# Editing a minibinder against a YCII-related domain-containing protein

The target is a YCII-related domain-containing protein from Nitrobacteraceae.

Target sequence: MLTVVRCLYRPGGADARLSIRDVHLEYMIANRNSLEQGGALMDEDGTVKGMFLILRGNRAEVDSLMANEPYTRAGLFEATTIECFDRFVPHADPRFLEKLLIAAREWIAMNLRNTCSRV

Starting binder sequence: MSLQEEIERFKEELAGFLAAAKEIIDNSPDPSQKLKNAKVAAALAFRFLQLAKTEEDEIKAFKEVQEPRRELLAALREAGYDVGQ

Structure prediction before any mutation:
């Protein structure tokens, strides 16, 4: 199971992170097995505004990992959202989207072309 | 010993425990997650102690680093490190 975490720095939070960025990176390395993807969210001018992670784990596991995460503990974020995530791309099966298309077409055939009277 | 001297000695000792935890983590094929998390928590609290600009902030950070230090020492003992008394 994958979970998406999106954090936005409060005003001054992006700059404040620099004083503890080494501790934050150490935490990420210590929990590398939970990291599927990660990076910084930026404005178009390259100014860092947030943190984006895709984590391996259910909601409870991710909540625990984030509660101990150094930027979170330091109170640098004004908003954090956590959502379950089903990743389609990239996928280990190079034909995964084609298989999803076939399944979607089958669903339409069974549920929408069957428009005669229902009981 | 003055409070300032006590804090400086404490910083030296805690830096030693953090270095010991790093050594264990770096050289273990499967280091304890408890030790890794305890090290990060203690390192964060220690950083705030290092960054303190006023005596008031330093005293606050010194107070707040005590629990993370205790947890780091407990995790070090479980990993087989002799932390002394």
């Amino acid at each position: 199971m994958l979970t998406v975490v999106r954090c936005l720095y409060r005003p001054g939070g992006a700059d404040a992170r620099l004083s503890i960025r080494d501790v934050h990176l150490e935490y990420m390395i210590a929990n590398r097995n939970s990291l599927e993807q990660g990076g910084a969210l930026m404005d178009e001018d390259g100014t860092v505004k947030g943190m984006f992670l895709i984590l391996r784990g259910n909601r409870a596991e991710v909540d625990s990992l984030m509660a101990n995460e150094p930027y979170t503990r330091a109170g640098l974020f004004e908003a954090t959202t956590i959502e379950c995530f089903d990743r389609f791309v990239p996928h280990a099966d190079p034909r995964f989207l084609e298989k999803l298309l076939i399944a979607a077409r089958e669903w339409i055939a069974m549920n929408l072309r069957n428009t005669c009277s229902r009981v | 010993m003055s409070l300032q001297e006590e804090i400086e000695r404490f910083k030296e000792e805690l830096a030693g425990f953090l270095a010991a935890a790093k050594e264990i983590i770096d050289n273990s094929p499967d280091p304890s997650q408890k030790l890794k998390n305890a090290k990060v928590a203690a390192a964060l609290a220690f950083r705030f102690l290092q960054l303190a600009k006023t005596e008031e902030d330093e005293i606050k950070a010194f107070k707040e680093v005590q629990e993370p230090r205790r947890e780091l020492l407990a995790a070090l003992r479980e990993a087989g490190y002799d932390v002394g008394q």

All structures and binding changes here are computed predictions, not experimental observations.

## Step 1: p.Ala19Glu

Does p.Ala19Glu render the binder less effective at binding the target?

Prediction: No; about equally effective. Position 19, in the binder's first helix, makes no lasting contact with the target as alanine or glutamate, so the added charge has no evident partner. The starting design remains the running best.

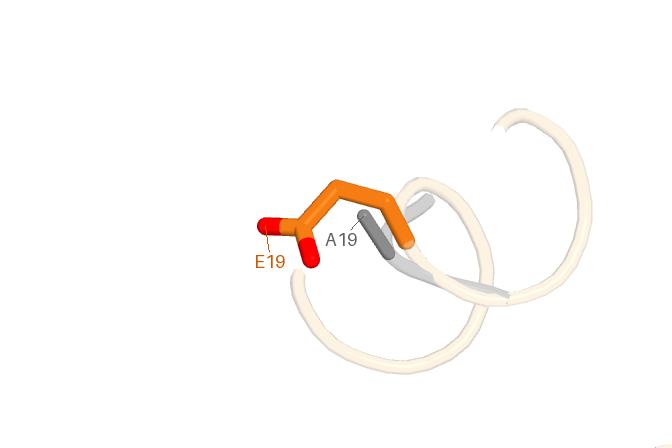
The p.Ala19Glu site has no target residue near enough to draw; close-ups show old side chains in gray, new ones in orange and target residues in blue. Throughout, dashed lines are the polar contacts of just the one model drawn; the text goes by what most predictions agree on, which may be fewer bonds.

## Step 2: p.Leu44Met/p.Arg47His

Does the p.Leu44Met/p.Arg47His variant bind the target more tightly than the running best?

Prediction: No; binding is far weaker. In the binder's second helix, Leu44 rests against the target's Ile20, Pro70 and Arg73. Binder Arg47 also touches Ile20, hydrogen-bonds to the backbone of target Ser19 and forms a salt bridge with target Asp22. The variant has no reliable placement on the target. Histidine is shorter than arginine and mostly uncharged, while methionine lacks leucine's branching, so either could be responsible. Both edits are dropped.

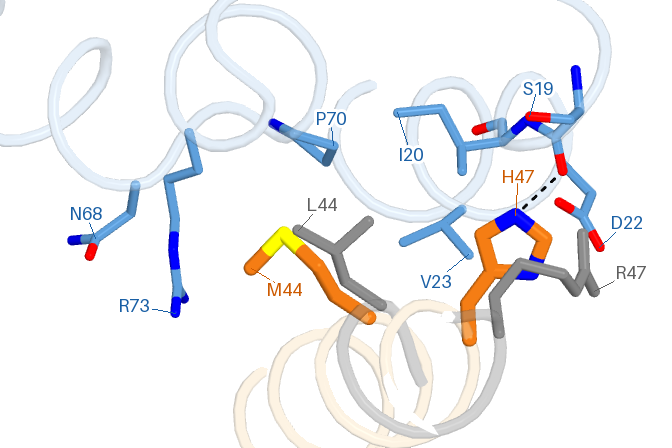
The p.Leu44Met/p.Arg47His edits with target Ser19, Ile20, Asp22, Val23, Asn68, Pro70 and Arg73.

## Step 3: p.Lys39Glu/p.Arg47Leu

Does p.Lys39Glu/p.Arg47Leu reduce binding to the target?

Prediction: Yes, it reduces it sharply. Lys39, in the binder's second helix, lies against target Glu26 and pairs with its charge. Glutamate would put like charges together, while leucine at 47 cannot form a salt bridge with target Asp22. Losing these attractions may explain why no dependable binding arrangement emerges. Neither edit is kept.

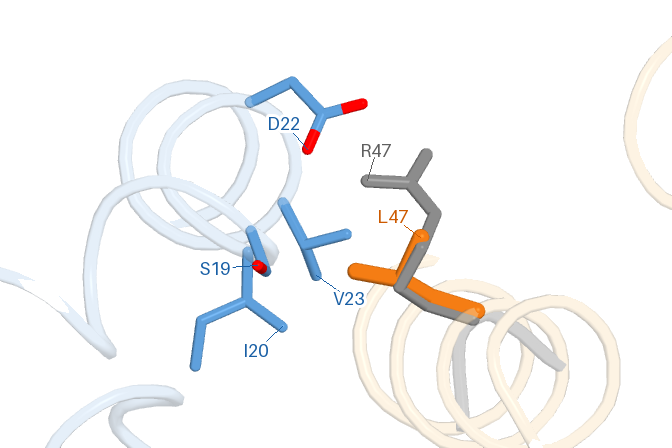
The p.Arg47Leu edit, overlaid on the earlier design's pose, with target Ser19, Ile20, Asp22 and Val23.

## Step 4: p.Lys39Arg/p.Arg47Tyr

Does p.Lys39Arg/p.Arg47Tyr damage the interface between binder and target?

Prediction: Yes, binding likely suffers badly, and the binder's position becomes uncertain. Arginine at 39 preserves the positive charge that faces target Glu26, but tyrosine at 47 offers target Asp22 a neutral ring. That makes tyrosine the likelier cause, although the edits are not separated. The running best stands.

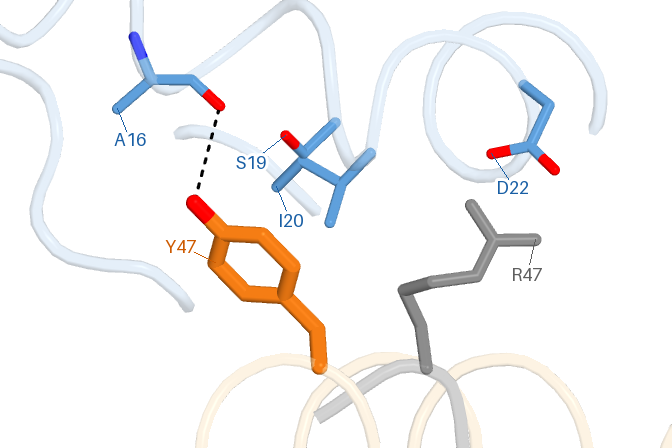
The p.Arg47Tyr edit with target Ala16, Ser19, Ile20 and Asp22.

## Step 5: p.Arg47Trp/p.Phe48Met

Does p.Arg47Trp/p.Phe48Met make the binder less effective against the target?

Prediction: Yes, much less effective. Tryptophan brings bulk without the charge that binder Arg47 presents to target Asp22. Next door, methionine replaces the ring of binder Phe48, which leans on target Ala74. The variant finds no convincing fit, and either edit could contribute. Both are discarded.

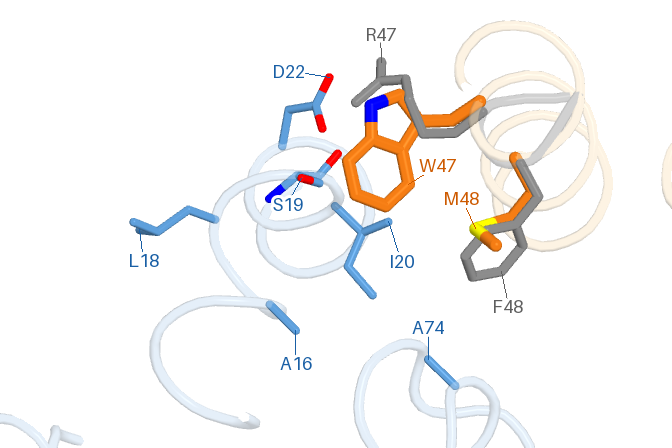
The p.Arg47Trp/p.Phe48Met edits, overlaid on the earlier design's pose, with target Ala16, Leu18, Ser19, Ile20, Asp22 and Ala74.

## Step 6: p.Asp26Phe/p.Ala41Gln

Does the p.Asp26Phe/p.Ala41Gln variant bind more tightly than the running best?

Prediction: Yes, it binds much more tightly. Ala41, in the binder's second helix, has no lasting target contact. Glutamine is longer and ends in an amide that can both donate and accept hydrogen bonds, and here it bonds to the target's Asn68 backbone and to Arg73. Binder position 26, in the first helix, stays clear of the target as either residue. The contacts point to Gln41, but an indirect contribution from Phe26 cannot be excluded. Both edits enter the new running best.

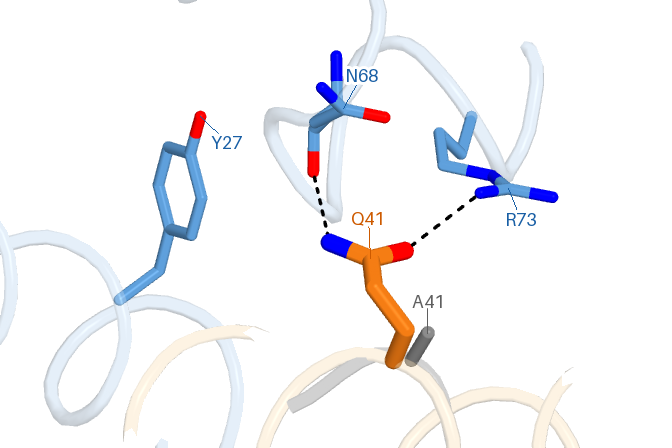
The p.Ala41Gln edit with target Tyr27, Asn68 and Arg73.

## Step 7: p.Lys22Arg

Does p.Lys22Arg reduce binding to the target?

Prediction: No, binding holds at about the same level. The swap preserves a positive charge in the binder's first helix, and neither side chain engages the target consistently in this design. Lysine stays.

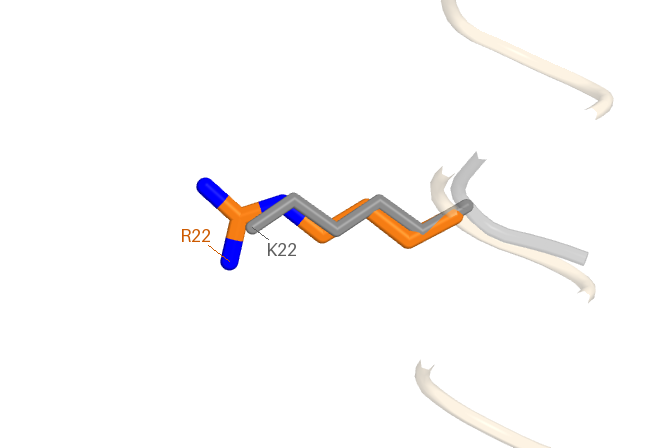
The p.Lys22Arg site, with no target residue near enough to draw.

## Step 8: p.Leu44Gly

Does p.Leu44Gly damage the interface?

Prediction: Yes, binding likely suffers severely. In the running best, binder Leu44 nestles among target Ile20, Val23, Pro70 and Arg73. Glycine removes that nonpolar side chain and tends to loosen helices, and either effect could explain why the complex can no longer be modelled with confidence. The edit is dropped.

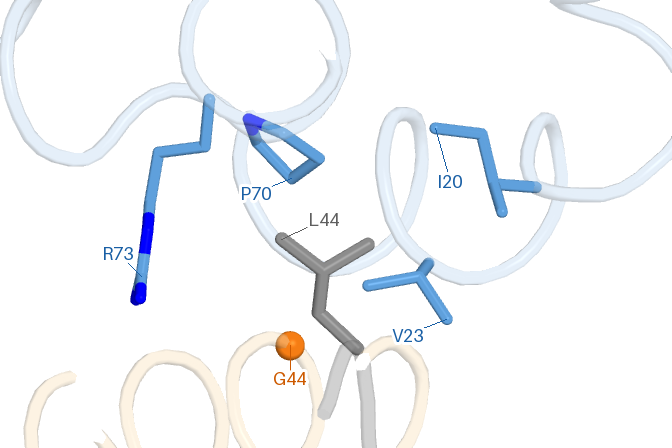
The p.Leu44Gly edit with target Ile20, Val23, Pro70 and Arg73.

## Step 9: p.Leu44Ala

Does p.Leu44Ala render the binder less effective?

Prediction: Yes, far less effective, again with no reliable placement. Alanine suits a helix well, so backbone flexibility is unlikely to be the whole explanation at this position. Its methyl group is probably too small to fill the space leucine occupies between target Ile20, Val23, Pro70 and Arg73. Leucine stays.

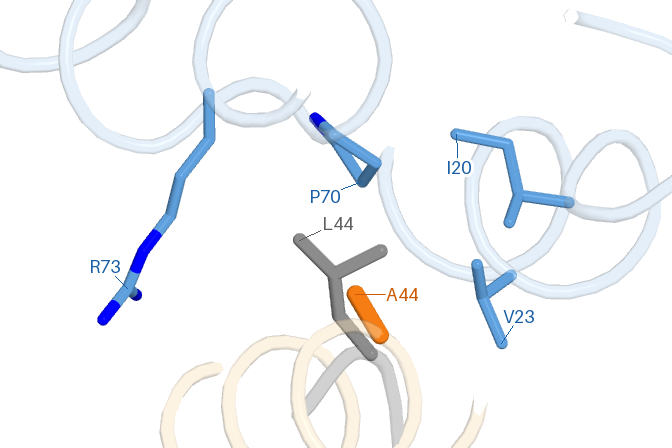
The p.Leu44Ala edit with target Ile20, Val23, Pro70 and Arg73.

## Step 10: p.Arg47Leu

Does the p.Arg47Leu variant bind more tightly than the running best?

Prediction: No; binding is much weaker, and no clear arrangement emerges. Leucine could in principle still touch target Ile20, but its side chain can supply neither the hydrogen bond to Ser19 nor the salt bridge to Asp22. Since this edit stands alone, it shows that replacing binder Arg47 is enough to cause a large predicted loss. Arginine is retained.

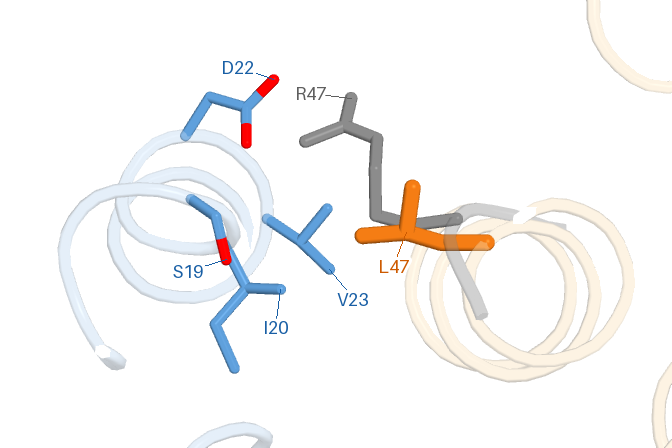
The p.Arg47Leu edit with target Ser19, Ile20, Asp22 and Val23.

## Step 11: p.Gln41Met/p.Arg47Trp

Does p.Gln41Met/p.Arg47Trp reduce binding to the target?

Prediction: Yes, it reduces it greatly, leaving the binder's placement in doubt. Methionine lacks the amide with which binder Gln41 bonds to target Asn68 and Arg73, and tryptophan removes the charge facing target Asp22. Every replacement of Arg47 has accompanied a large predicted loss, so this says little about position 41 itself. Neither edit is kept.

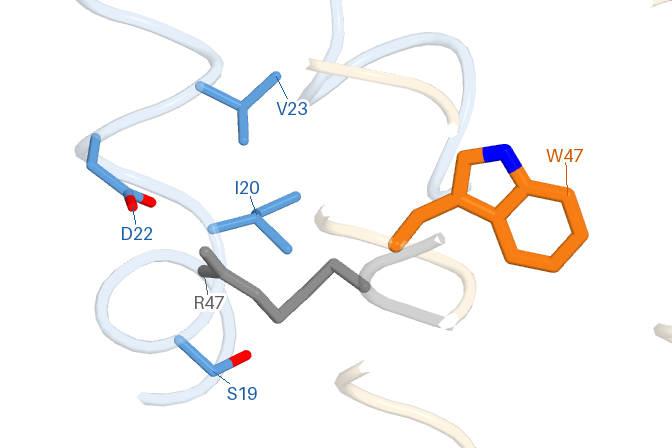
The p.Arg47Trp edit, overlaid on the earlier design's pose, with target Ser19, Ile20, Asp22 and Val23.

## Step 12: p.Lys39Leu/p.Leu44Ala

Does p.Lys39Leu/p.Leu44Ala harm the interface?

Prediction: Yes, binding likely suffers heavily, with no trustworthy fit. Leucine at 39 cannot keep the salt bridge to target Glu26, and alanine at 44 withdraws bulk from the patch around target Ile20. The alanine edit alone already gives a large predicted loss, so the cost of replacing Lys39 remains unknown. Both are discarded.

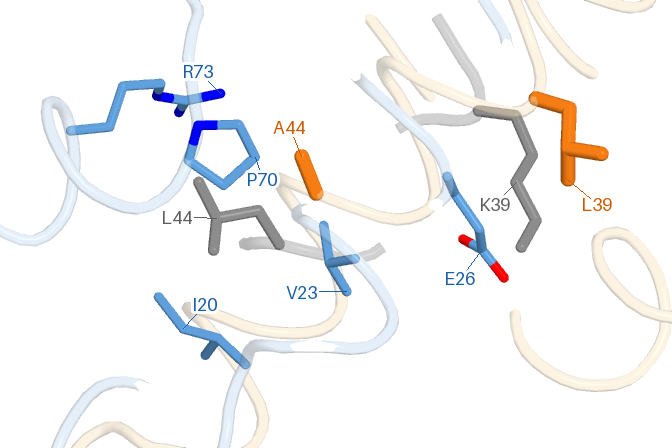
The p.Lys39Leu/p.Leu44Ala edits with target Ile20, Val23, Glu26, Pro70 and Arg73.

## Step 13: p.Leu51Gln

Does p.Leu51Gln make the binder less effective?

Prediction: No; about equally effective. Leu51, late in the binder's second helix, only grazes target Ser19, whereas glutamine hydrogen-bonds to it. A bond at the edge of an interface may gain little because it competes with water. The running best keeps leucine.

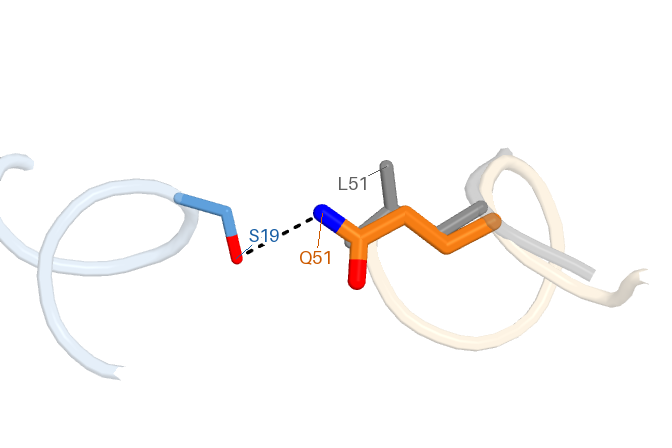
The p.Leu51Gln edit with target Ser19.

## Step 14: p.Val40Thr

Does the p.Val40Thr variant bind more tightly than the running best?

Prediction: Yes, it binds more tightly. Val40, in the binder's second helix, sits against target Glu26 and Tyr27. Threonine, similar in shape but with a hydroxyl replacing a methyl, keeps Tyr27 and touches target Pro70 instead of Glu26.

Elsewhere, binder Lys22 gains a salt bridge to target Glu26, and binder Asn37 settles against target Asn68. Binder Lys36 gains a hydrogen bond to the backbone of target Ala30, while binder Gln33 loses one. The benefit may come from this resettling, since the hydroxyl has no identified bonding partner on the target. This variant becomes the running best.

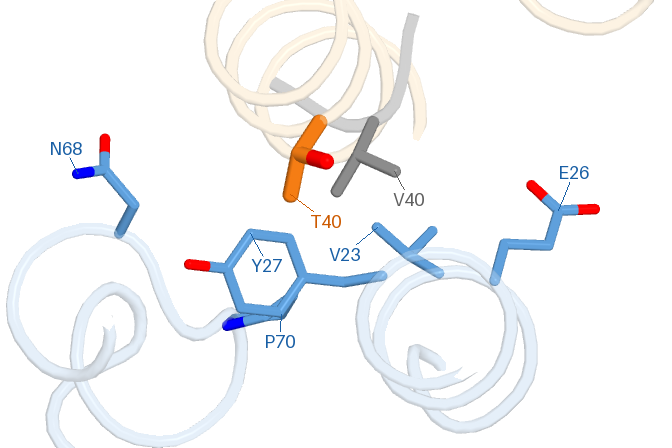
The p.Val40Thr edit with target Val23, Glu26, Tyr27, Asn68 and Pro70.

## Step 15: p.Leu44Phe

Does p.Leu44Phe reduce binding to the target?

Prediction: Yes, it reduces it steeply, and the binder has no dependable position. Binder Leu44 now lies against target Ile20 and Arg73. Phenylalanine is also nonpolar, but its rigid ring may not fit there. Together with the smaller replacements, this suggests that the site needs a particular size and shape. Leucine stays.

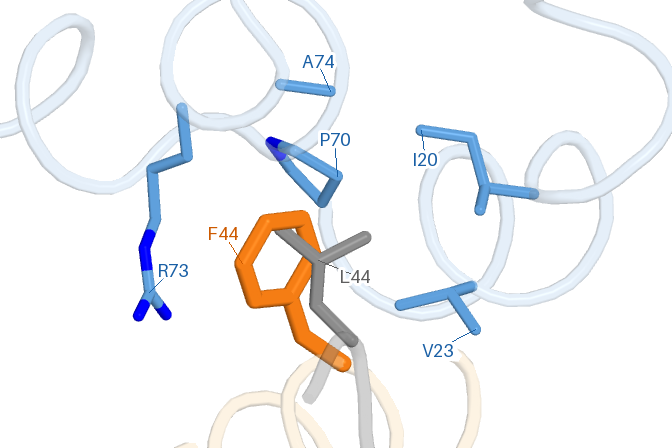
The p.Leu44Phe edit with target Ile20, Val23, Pro70, Arg73 and Ala74.

## Step 16: p.Ala74Glu

Does p.Ala74Glu damage the interface?

Prediction: No, binding likely holds. This position lies in the binder's third helix, where neither alanine nor glutamate makes lasting contact with the target. The edit is not carried forward.

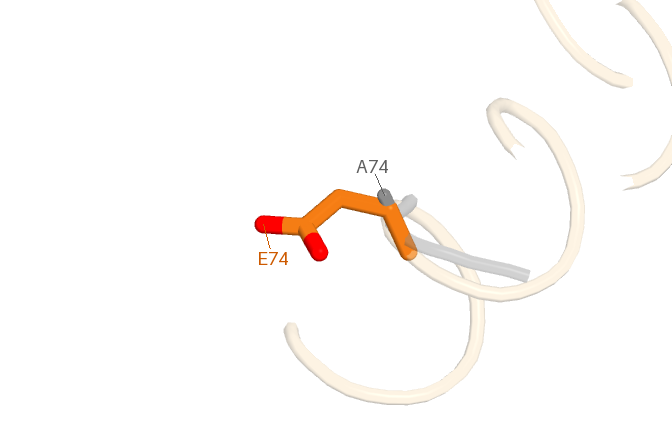
The binder's p.Ala74Glu site, with no target residue near enough to draw.

## Step 17: p.Asn37Ser

Does p.Asn37Ser render the binder less effective?

Prediction: Yes, far less effective. Asn37, in the binder's second helix, rests against target Asn68, which the shorter serine only brushes. Binder Gln33 also loses its hydrogen bond to target Asn31, suggesting that asparagine helps seat this end of the helix. The running best is unchanged.

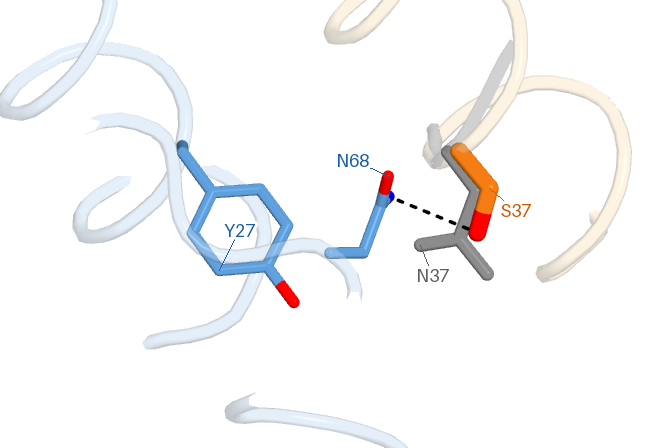
The p.Asn37Ser edit with target Tyr27 and Asn68.

## The best design and what the target favors

The best design overall comes from step 14 and carries p.Asp26Phe/p.Val40Thr/p.Ala41Gln. It is predicted to bind far better than the start, with a confidently modelled interface.

Final binder sequence: MSLQEEIERFKEELAGFLAAAKEIIFNSPDPSQKLKNAKTQAALAFRFLQLAKTEEDEIKAFKEVQEPRRELLAALREAGYDVGQ

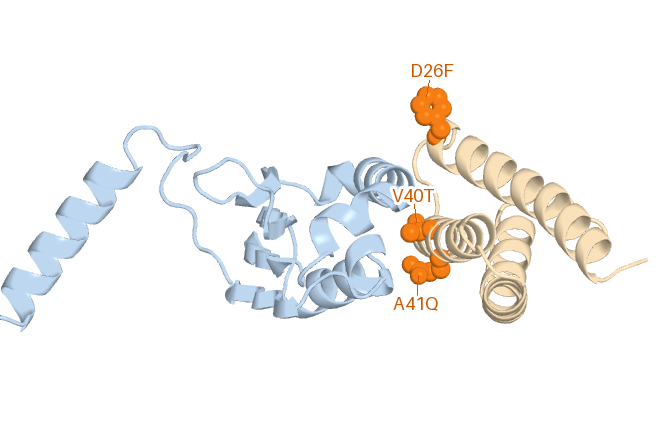
The final complex, with the target in pale blue, the binder in pale orange and side chains that differ from the start as orange spheres.

The predictions favor a binder whose second helix carries most of the interface. Position 47 calls for arginine, whose long, charged side chain spans the target's Ser19 backbone, Ile20 and Asp22. Position 44 calls for leucine's medium, branched, nonpolar shape against target Ile20 and Arg73.

Nearby, the predictions favor threonine over valine at 40, against target Tyr27 and Pro70, and asparagine over serine at 37, beside target Asn68. Glutamine at 41 supplies hydrogen bonds to the target's Asn68 backbone and Arg73, though its benefit is seen only together with binder Phe26.

Binder Lys22 and Lys39 complement target Glu26, Gln33 bonds to target Asn31, Ile25 and Lys36 meet target Ala30, and Ala43 touches target Val23. Their individual worth is not established.

The predictions argue against replacing Arg47 with an uncharged residue, shrinking or enlarging Leu44, and shortening Asn37. They show little to gain from the edits tried at binder positions 19, 51 and 74, at or beyond the edge of the interface.